Mutating a minibinder against a DUF2750 domain protein

The binder covers a varied surface on its target, a DUF2750 domain-containing protein from the Alteromonas/Salinimonas group. An exposed stretch of backbone runs from a glycine-containing loop through a short strand into an acidic loop. Nearby lie another strand and a largely hydrophobic patch that includes one face of a helix.

Target sequence: MFPETVTPSLSEAVLLQAAKLTPEERLELFLQYVGKANALWTLAGESGFIMLEPEDESSEDNIGALLPIWPHQDLIGLWSRAQETGASPTSIDLEDFINTWLPGLATNDVALVVCPVGEDQTGMVLSANELLQSLTEEAR

Starting binder, 64 residues: QYRFYSENGEGGRGWRILRNPEFYLFPYIMIIEAKYERGEISKEEFEYLMRELRELYEYLKRNQ

Predicted starting complex, target first:
């Protein structure tokens, strides 16, 4: 079981457990853990924050970019592209995420990919408004 | 329905790391503006940080 309390590091057993969860289960994990930690993680380097864009111009989903996010920095190492970026884990206070990040991401057509890890490296993609709604429902 | 990100592109499309300086830097801009509006940084500090970001943007744009 993923820790019920906020911890500075995750054991190998916890990491393996998280990697075996479905994308939907990792979204639920994200929502529960960040509510307790009051923070979440992404990747940033000297050139700014890491985002993904579609390789195919003919997309029908109107997503211009994805910001990858994780509930804990140790999970970032399970993302296959983490080393490729040269970036470092960067925390975002949950209050700043809700009040500043999500509105700005929505305005810029940037969606979120939540906890992309696991054998197939999948993750749920939510719009900024969808994630904001989910975070608000979790807090109740 | 929710969409899924996938490295293999199975049932979906491929994704690459974005190389546009505007997308890399816009989160810094919105954070700095929010901090200034909340009174967490002074006008002098705000102006310094925005100048630093402009210089970084021009550097990244030249090295694109």
């Amino acid at each position: 079981m993923f820790p019920e309390t906020v911890t500075p590091s995750l054991s190998e057993a916890v990491l393996l457990q998280a990697a075996k969860l479905t994308p939907e289960e990792r979204l639920e994990l994200f929502l529960q853990y960040v509510g307790k930690a009051n923070a979440l993680w992404t990747l940033a380097g000297e050139s700014g924050f890491i985002m993904l864009e579609p390789e195919d111009e003919s997309s029908e989903d109107n997503i211009g970019a994805l910001l990858p996010i994780w509930p804990h920095q140790d999970l970032i190492g399970l993302w296959s592209r983490a080393q490729e970026t040269g970036a470092s884990p960067t925390s975002i206070d949950l209050e700043d995420f809700i009040n500043t990040w999500l509105p700005g991401l929505a305005t810029n057509d940037v969606a979120l990919v939540v906890c992309p890890v696991g054998e197939d490296q999948t993750g749920m993609v939510l719009s900024a408004n969808e994630l904001l709604q989910s975070l608000t429902e979790e807090a109740r | 329905q929710y969409r899924f990100y996938s490295e293999n592109g199975e049932g979906g499309r491929g994704w690459r790391i974005l190389r546009n300086p505007e997308f890399y830097l816009f989160p810094y801009i919105m954070i700095i503006e929010a901090k200034y509006e909340r009174g967490e940084i002074s006008k002098e500090e705000f102006e310094y940080l925005m100048r630093e970001l402009r210089e970084l943007y021009e550097y990244l744009k030249r090295n694109q």

All structures and outcomes here are computed, not measured.

In the starting design, binder G14, R16, L18 and Y24 form backbone hydrogen bonds with target E55, E53, M51 and F49, respectively. The binder's first helix lays F23, F26, P27, M30 and I31 over the patch around target M51, W101, L105 and V110, while its first strand pairs with target V125. Each variant is made from, and compared with, the working design, meaning the best design so far.

1. What happens with F4L, in the binder's first strand? Prediction: binding is about the same. Leucine rests against target P23 and M124 as phenylalanine does, which suggests that this contact does not need an aromatic ring. Elsewhere, binder R38 loses its salt bridge to target D96. The working design keeps F4.

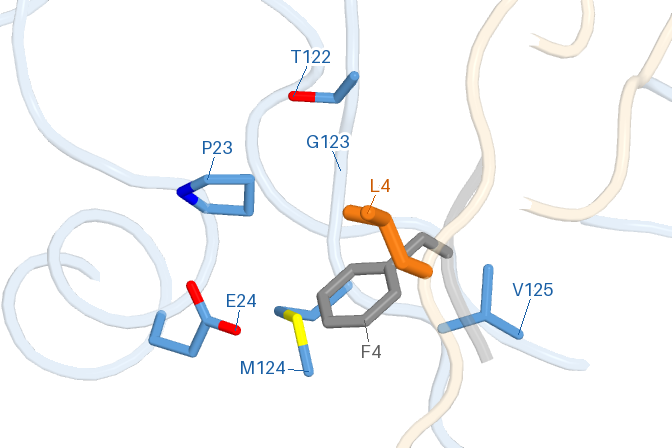
Binder mutation F4L near target P23 and M124, with the old side chain gray, the new one orange and target residues blue. Dashes in these pictures mark polar contacts in a single prediction; a bond that most other predictions lack is treated as absent in the text.

2. How does L25K, in the binder's first helix, fare? Prediction: the variant is a poorer predicted binder. The leucine only grazes target S47 and G48, and with lysine the complex cannot be modelled reliably. So light a contact does not explain the decline, although a charge may be unwelcome beside this loop. L25 stays.

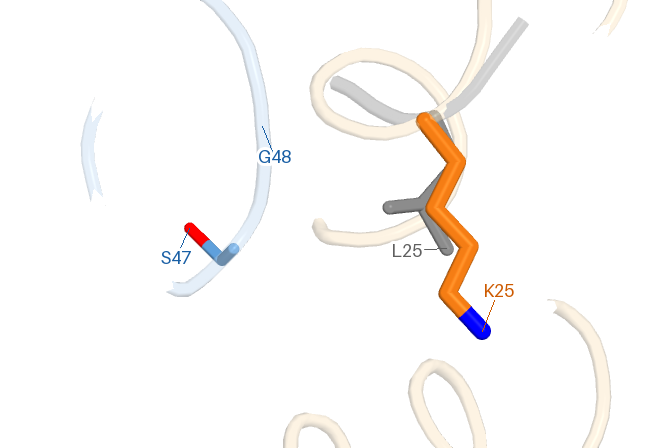
Binder mutation L25K beside target S47 and G48.

3. What does R16T do in the binder's second strand? Prediction: this variant is predicted to bind worse. Arginine lies along target E53 and E55, holding E53 through both a backbone hydrogen bond and a salt bridge. The threonine variant has no dependable structure, but a short, neutral side chain cannot supply that salt bridge, a plausible cause of the loss. The mutation is dropped.

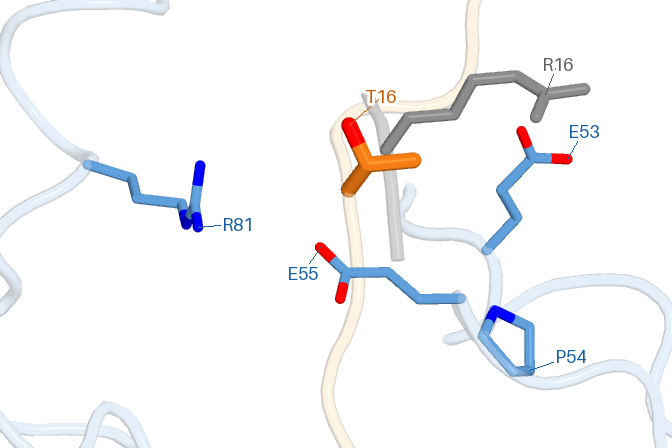
Binder mutation R16T with target E53, P54 and E55.

4. What about R16K at the same position? Prediction: the variant is a comparable predicted binder. Lysine reproduces arginine's backbone bond and salt bridge to target E53, and also touches E55. Binder E7 gains a salt bridge to target R81 and a backbone bond to target D120, with no evident benefit. Either long, positive side chain seems to suit this acidic edge, and R16 remains.

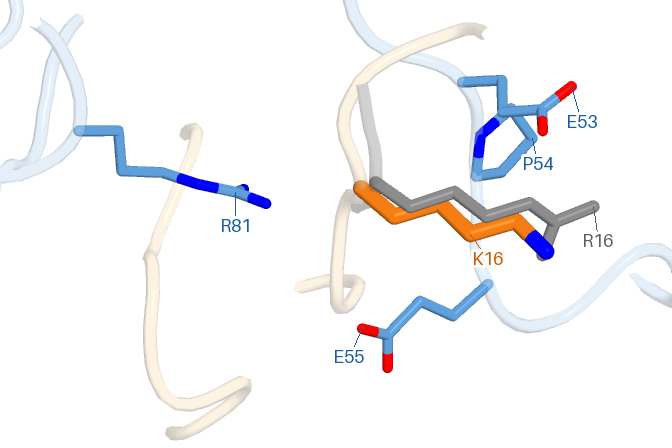
Binder mutation R16K with target E53, P54 and E55.

5. And how does R16P compare? Prediction: it is predicted to bind far worse. No trustworthy model of this complex emerges, so the reason must be inferred. Proline cannot form arginine's salt bridge to target E53, and it also lacks the amide hydrogen used in strand pairing. Disturbing the backbone as well as removing the charge could explain why it costs more than threonine. The working design is unchanged.

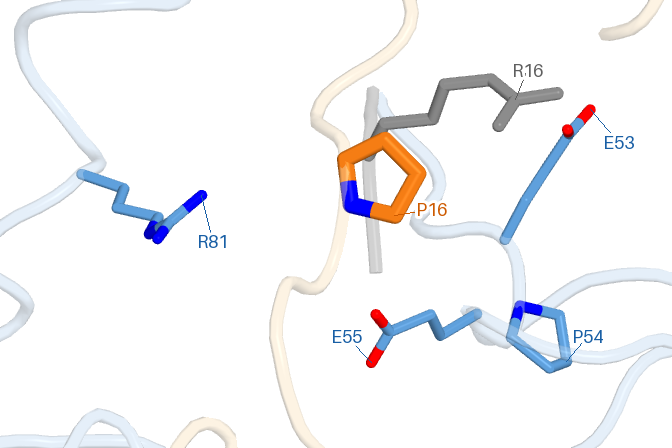
Binder mutation R16P with target E53, P54 and E55.

6. What follows from Y28I, in the binder's first helix? Prediction: the result is a poorer predicted binder. Tyrosine lies against target G48 and F49, while the isoleucine variant cannot be placed with confidence. Glycine leaves the backbone open to a flat ring, and a shorter, branched side chain may cover that surface less well. Y28 is retained.

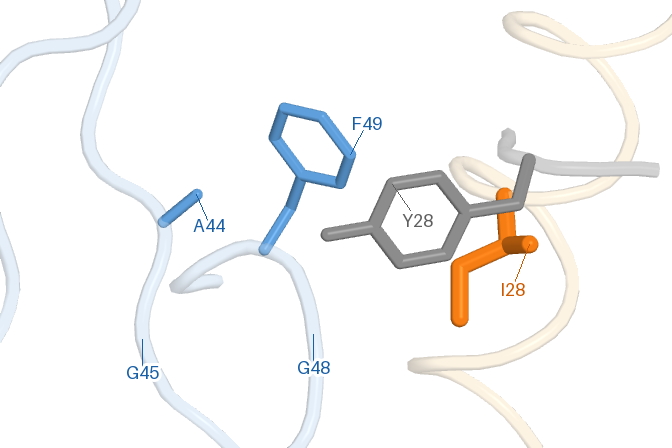
Binder mutation Y28I near target G48 and F49.

7. Back in the binder's second strand, what is the effect of R16N? Prediction: the variant is predicted to bind worse. Its bound arrangement is uncertain. Asparagine can form hydrogen bonds, but lacks the reach and charge that arginine brings to target E53 and E55. Together with the threonine and lysine variants, this suggests that polarity alone is not enough here. Arginine stays.

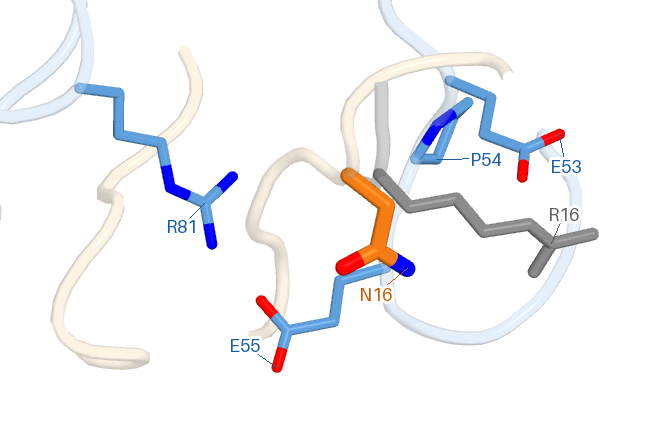
Binder mutation R16N with target E53, P54 and E55.

8. How does the binder respond to L18K, in the loop after its second strand? Prediction: binding is essentially unchanged. Lysine preserves leucine's backbone bond to target M51 and its contacts with M51, L52 and E53. It also reaches target A65 and forms a salt bridge with E53. The cost of partly burying a charge may offset that new attraction. The mutation is not carried forward.

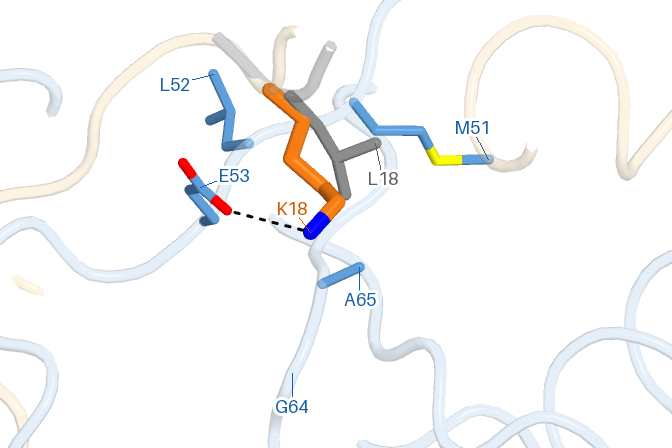
Binder mutation L18K among target M51, L52, E53 and A65.

9. What comes of F26L, in the binder's first helix? Prediction: this is a better predicted binder. Phenylalanine touches target M51, L105, N108 and V110, whereas leucine keeps only N108. However, binder M30 now reaches target L105, and binder R38 trades its salt bridge with target D96 for a hydrogen bond to target T100. The smaller side chain may let the helix settle more comfortably over the patch. F26L enters the working design.

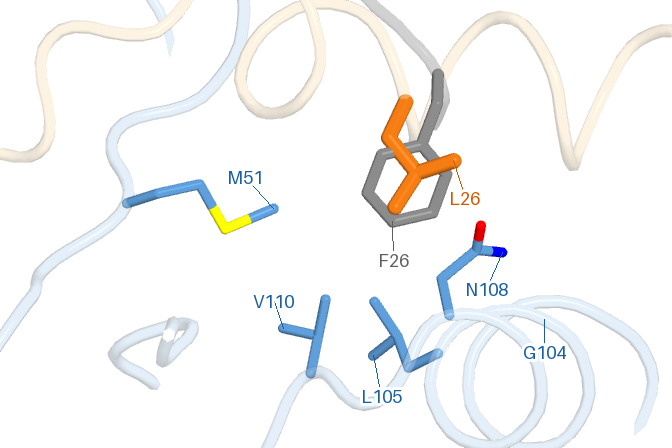
Binder mutation F26L with target M51, L105, N108 and V110.

10. What does Y24L change, in the same helix? Prediction: the variant is predicted to bind better. Leucine gives up tyrosine's contacts with target S47 and G48 but retains the backbone bond to target F49. Elsewhere, binder Y5 gains a backbone bond to target G123, and binder E7 a salt bridge to target R81. Binder W15 and Y28 lose touch with target Q121 and G48, respectively. The benefit may come from a small shift of the whole binder, since the local contacts do not account for it. Y24L is carried forward.

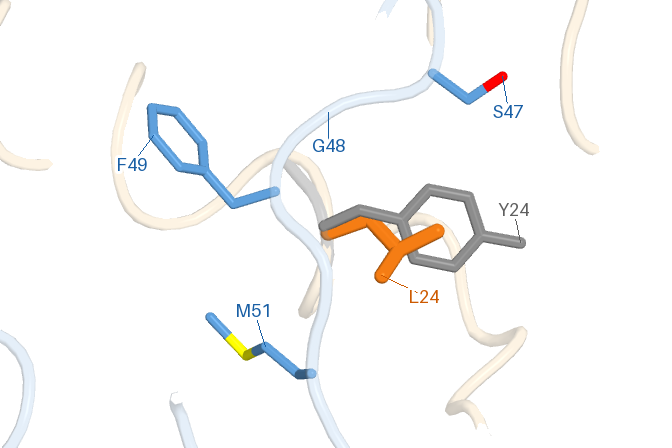
Binder mutation Y24L beside target S47, G48 and F49.

11. How does L18S fare in the loop leading to that helix? Prediction: it gives a better predicted binder. Serine keeps the backbone bond to target M51 and still touches M51 and E53. It gives up leucine's contacts with target L52 and A65 and adds a hydrogen bond to E53. Binder R16 also bonds to the backbone of target P54, while binder F4 and F23 pick up contacts with target M124 and G64, respectively. Since lysine brought no gain in an earlier background, small size may matter alongside polarity. L18S joins the working design.

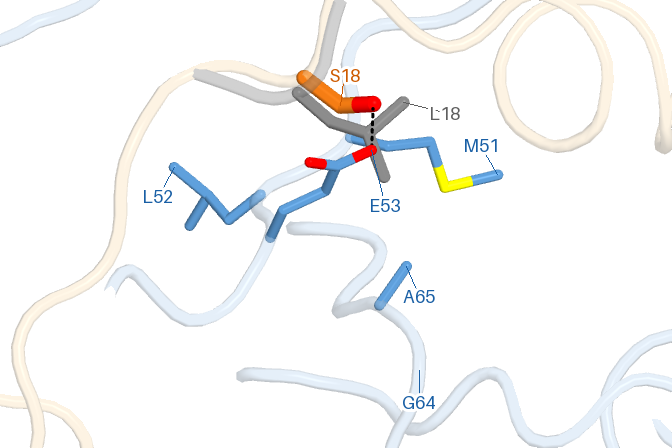
Binder mutation L18S among target M51, L52, E53 and A65.

12. What is the effect of F23Y, early in the binder's first helix? Prediction: binding stays about level. Both rings sit against target M51, G64, A65 and V110, and tyrosine also touches target E53. The shared ring appears to do the useful work, with the hydroxyl simply tolerated. F23 is kept.

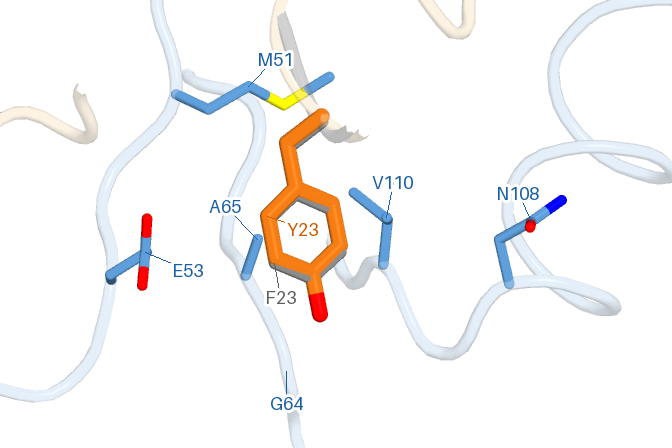
Binder mutation F23Y with target M51, E53, G64, A65 and V110.

13. What happens with G14P, just before the binder's second strand? Prediction: the variant is predicted to bind about as well. Proline maintains glycine's backbone bond to target E55 and rests its ring on that residue. Binder R13 gains a hydrogen bond to the backbone of target I63, while binder R16 loses its bond to target P54, and these changes may cancel. Proline seems to fit this loop more easily than the adjoining strand. G14 remains.

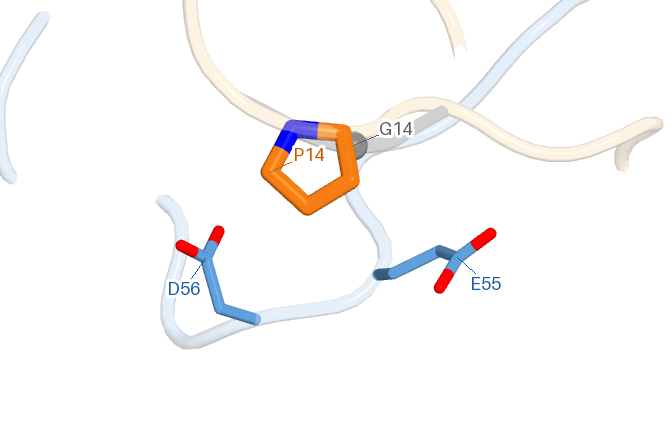
Binder mutation G14P beside target E55 and D56.

14. What about R13H, in the same binder loop? Prediction: there is little difference in binding. Arginine contacts target P54 and forms a salt bridge with target D61, whereas histidine merely brushes target D56. This salt bridge therefore looks dispensable, perhaps because water competes well for charges on loops. The working design keeps R13.

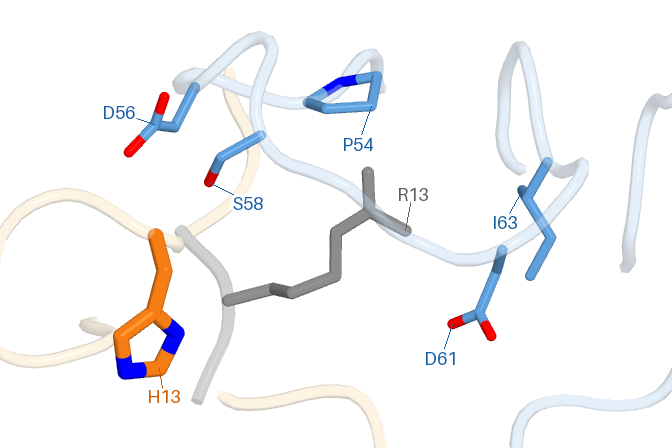
Binder mutation R13H near target P54, D56 and D61.

15. How does S6N, just after the binder's first strand, compare? Prediction: it is a similar predicted binder. Serine skims target Q121 and T122, and asparagine makes equally light contact with target D120 and Q121. Binder E7 loses a hydrogen bond to target S80 at no apparent cost. Neither small polar side chain seems to contribute much, and S6 stays.

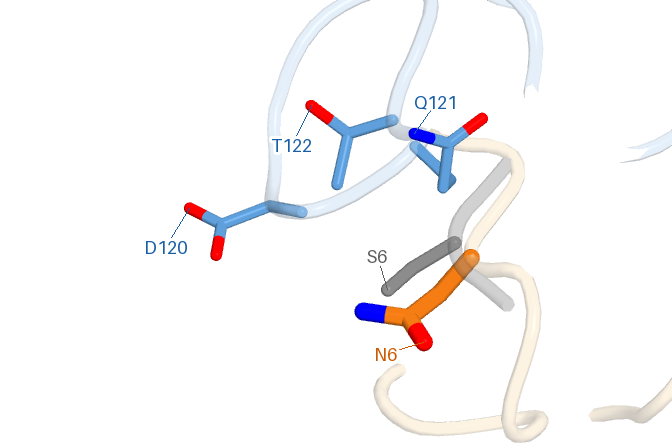
Binder mutation S6N near target D120, Q121 and T122.

16. What does L25R do in the binder's first helix? Prediction: this variant is predicted to bind worse. Leucine lightly touches target S47 and G48, but arginine finds no lasting partner. The backbone bond between binder L24 and target F49 disappears, as does the contact between binder L60 and target S47. Binder I31 now meets target F49, and binder A34 and R38 engage target D96, the latter by a salt bridge, but these gains do not compensate. With lysine also unfavorable, a long, charged side chain here may unsettle how the helix sits against the target loop. L25 is retained.

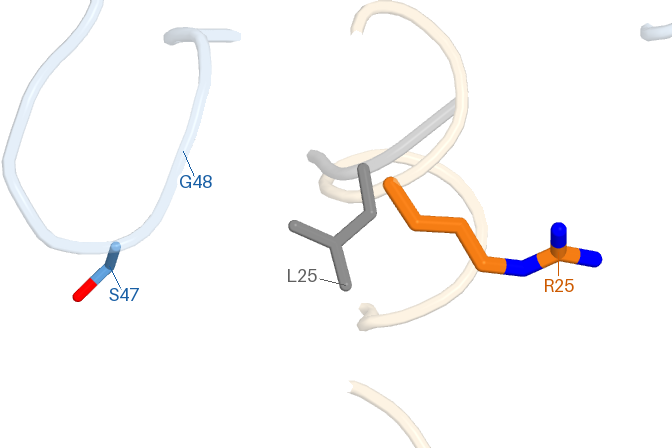
Binder mutation L25R beside target S47 and G48.

17. What comes of L24I, at the neighboring binder position? Prediction: binding is much the same. Isoleucine preserves leucine's backbone bond to target F49 and adds a contact with target M51. Binder R3 gains a salt bridge to target D61, and binder F23 reaches target E53. These additions bring no clear advantage, and either aliphatic side chain appears to serve. The working design keeps L24.

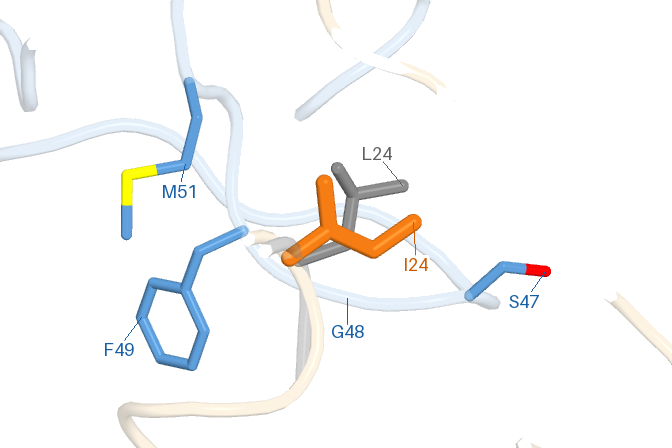
Binder mutation L24I with target F49 and M51.

The best design of the series carries L18S, Y24L and F26L. It is predicted to bind far better than the starting design, and its interface is modelled with confidence.

Final binder sequence: QYRFYSENGEGGRGWRISRNPEFLLLPYIMIIEAKYERGEISKEEFEYLMRELRELYEYLKRNQ

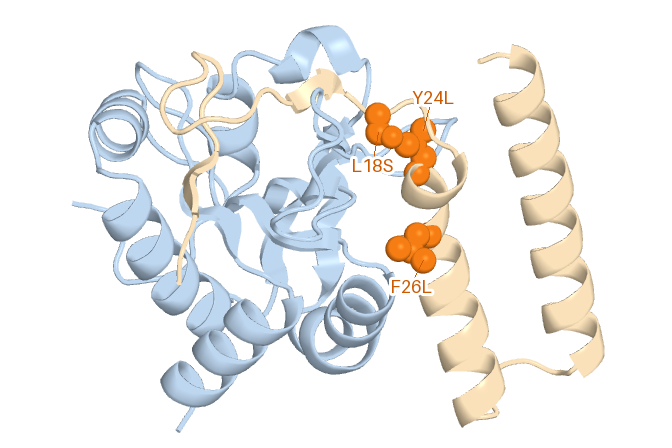
The whole final complex, with the target pale blue, the binder pale orange and the mutated binder side chains S18, L24 and L26 as orange spheres.

What does this target want from a binder? The predictions favor backbone pairing along target F49 to E55, supplied by binder positions 14, 16, 18 and 24, with further pairing from binder R3 and Y5 to target V125 and G123. Beside target E53, they favor a long, positive side chain at binder position 16, arginine or lysine, and a small hydrogen-bonding serine at 18. Binder W15 covers target L52, P54 and L66, while binder P27, M30 and I31 gather around target W101, although no variant tests these residues.

Along the binder's first helix, the predictions accept either phenylalanine or tyrosine at 23 and prefer tyrosine to isoleucine at 28. At 24 and 26 they prefer leucine to the starting aromatic rings, even though it touches less of the target, and isoleucine does as well at 24. Binder positions 4, 6, 13 and 14 tolerate the substitutions tried. The changes to avoid, by these predictions, are lysine or arginine at 25, isoleucine in place of the ring at 28, and short neutral side chains at 16, above all proline.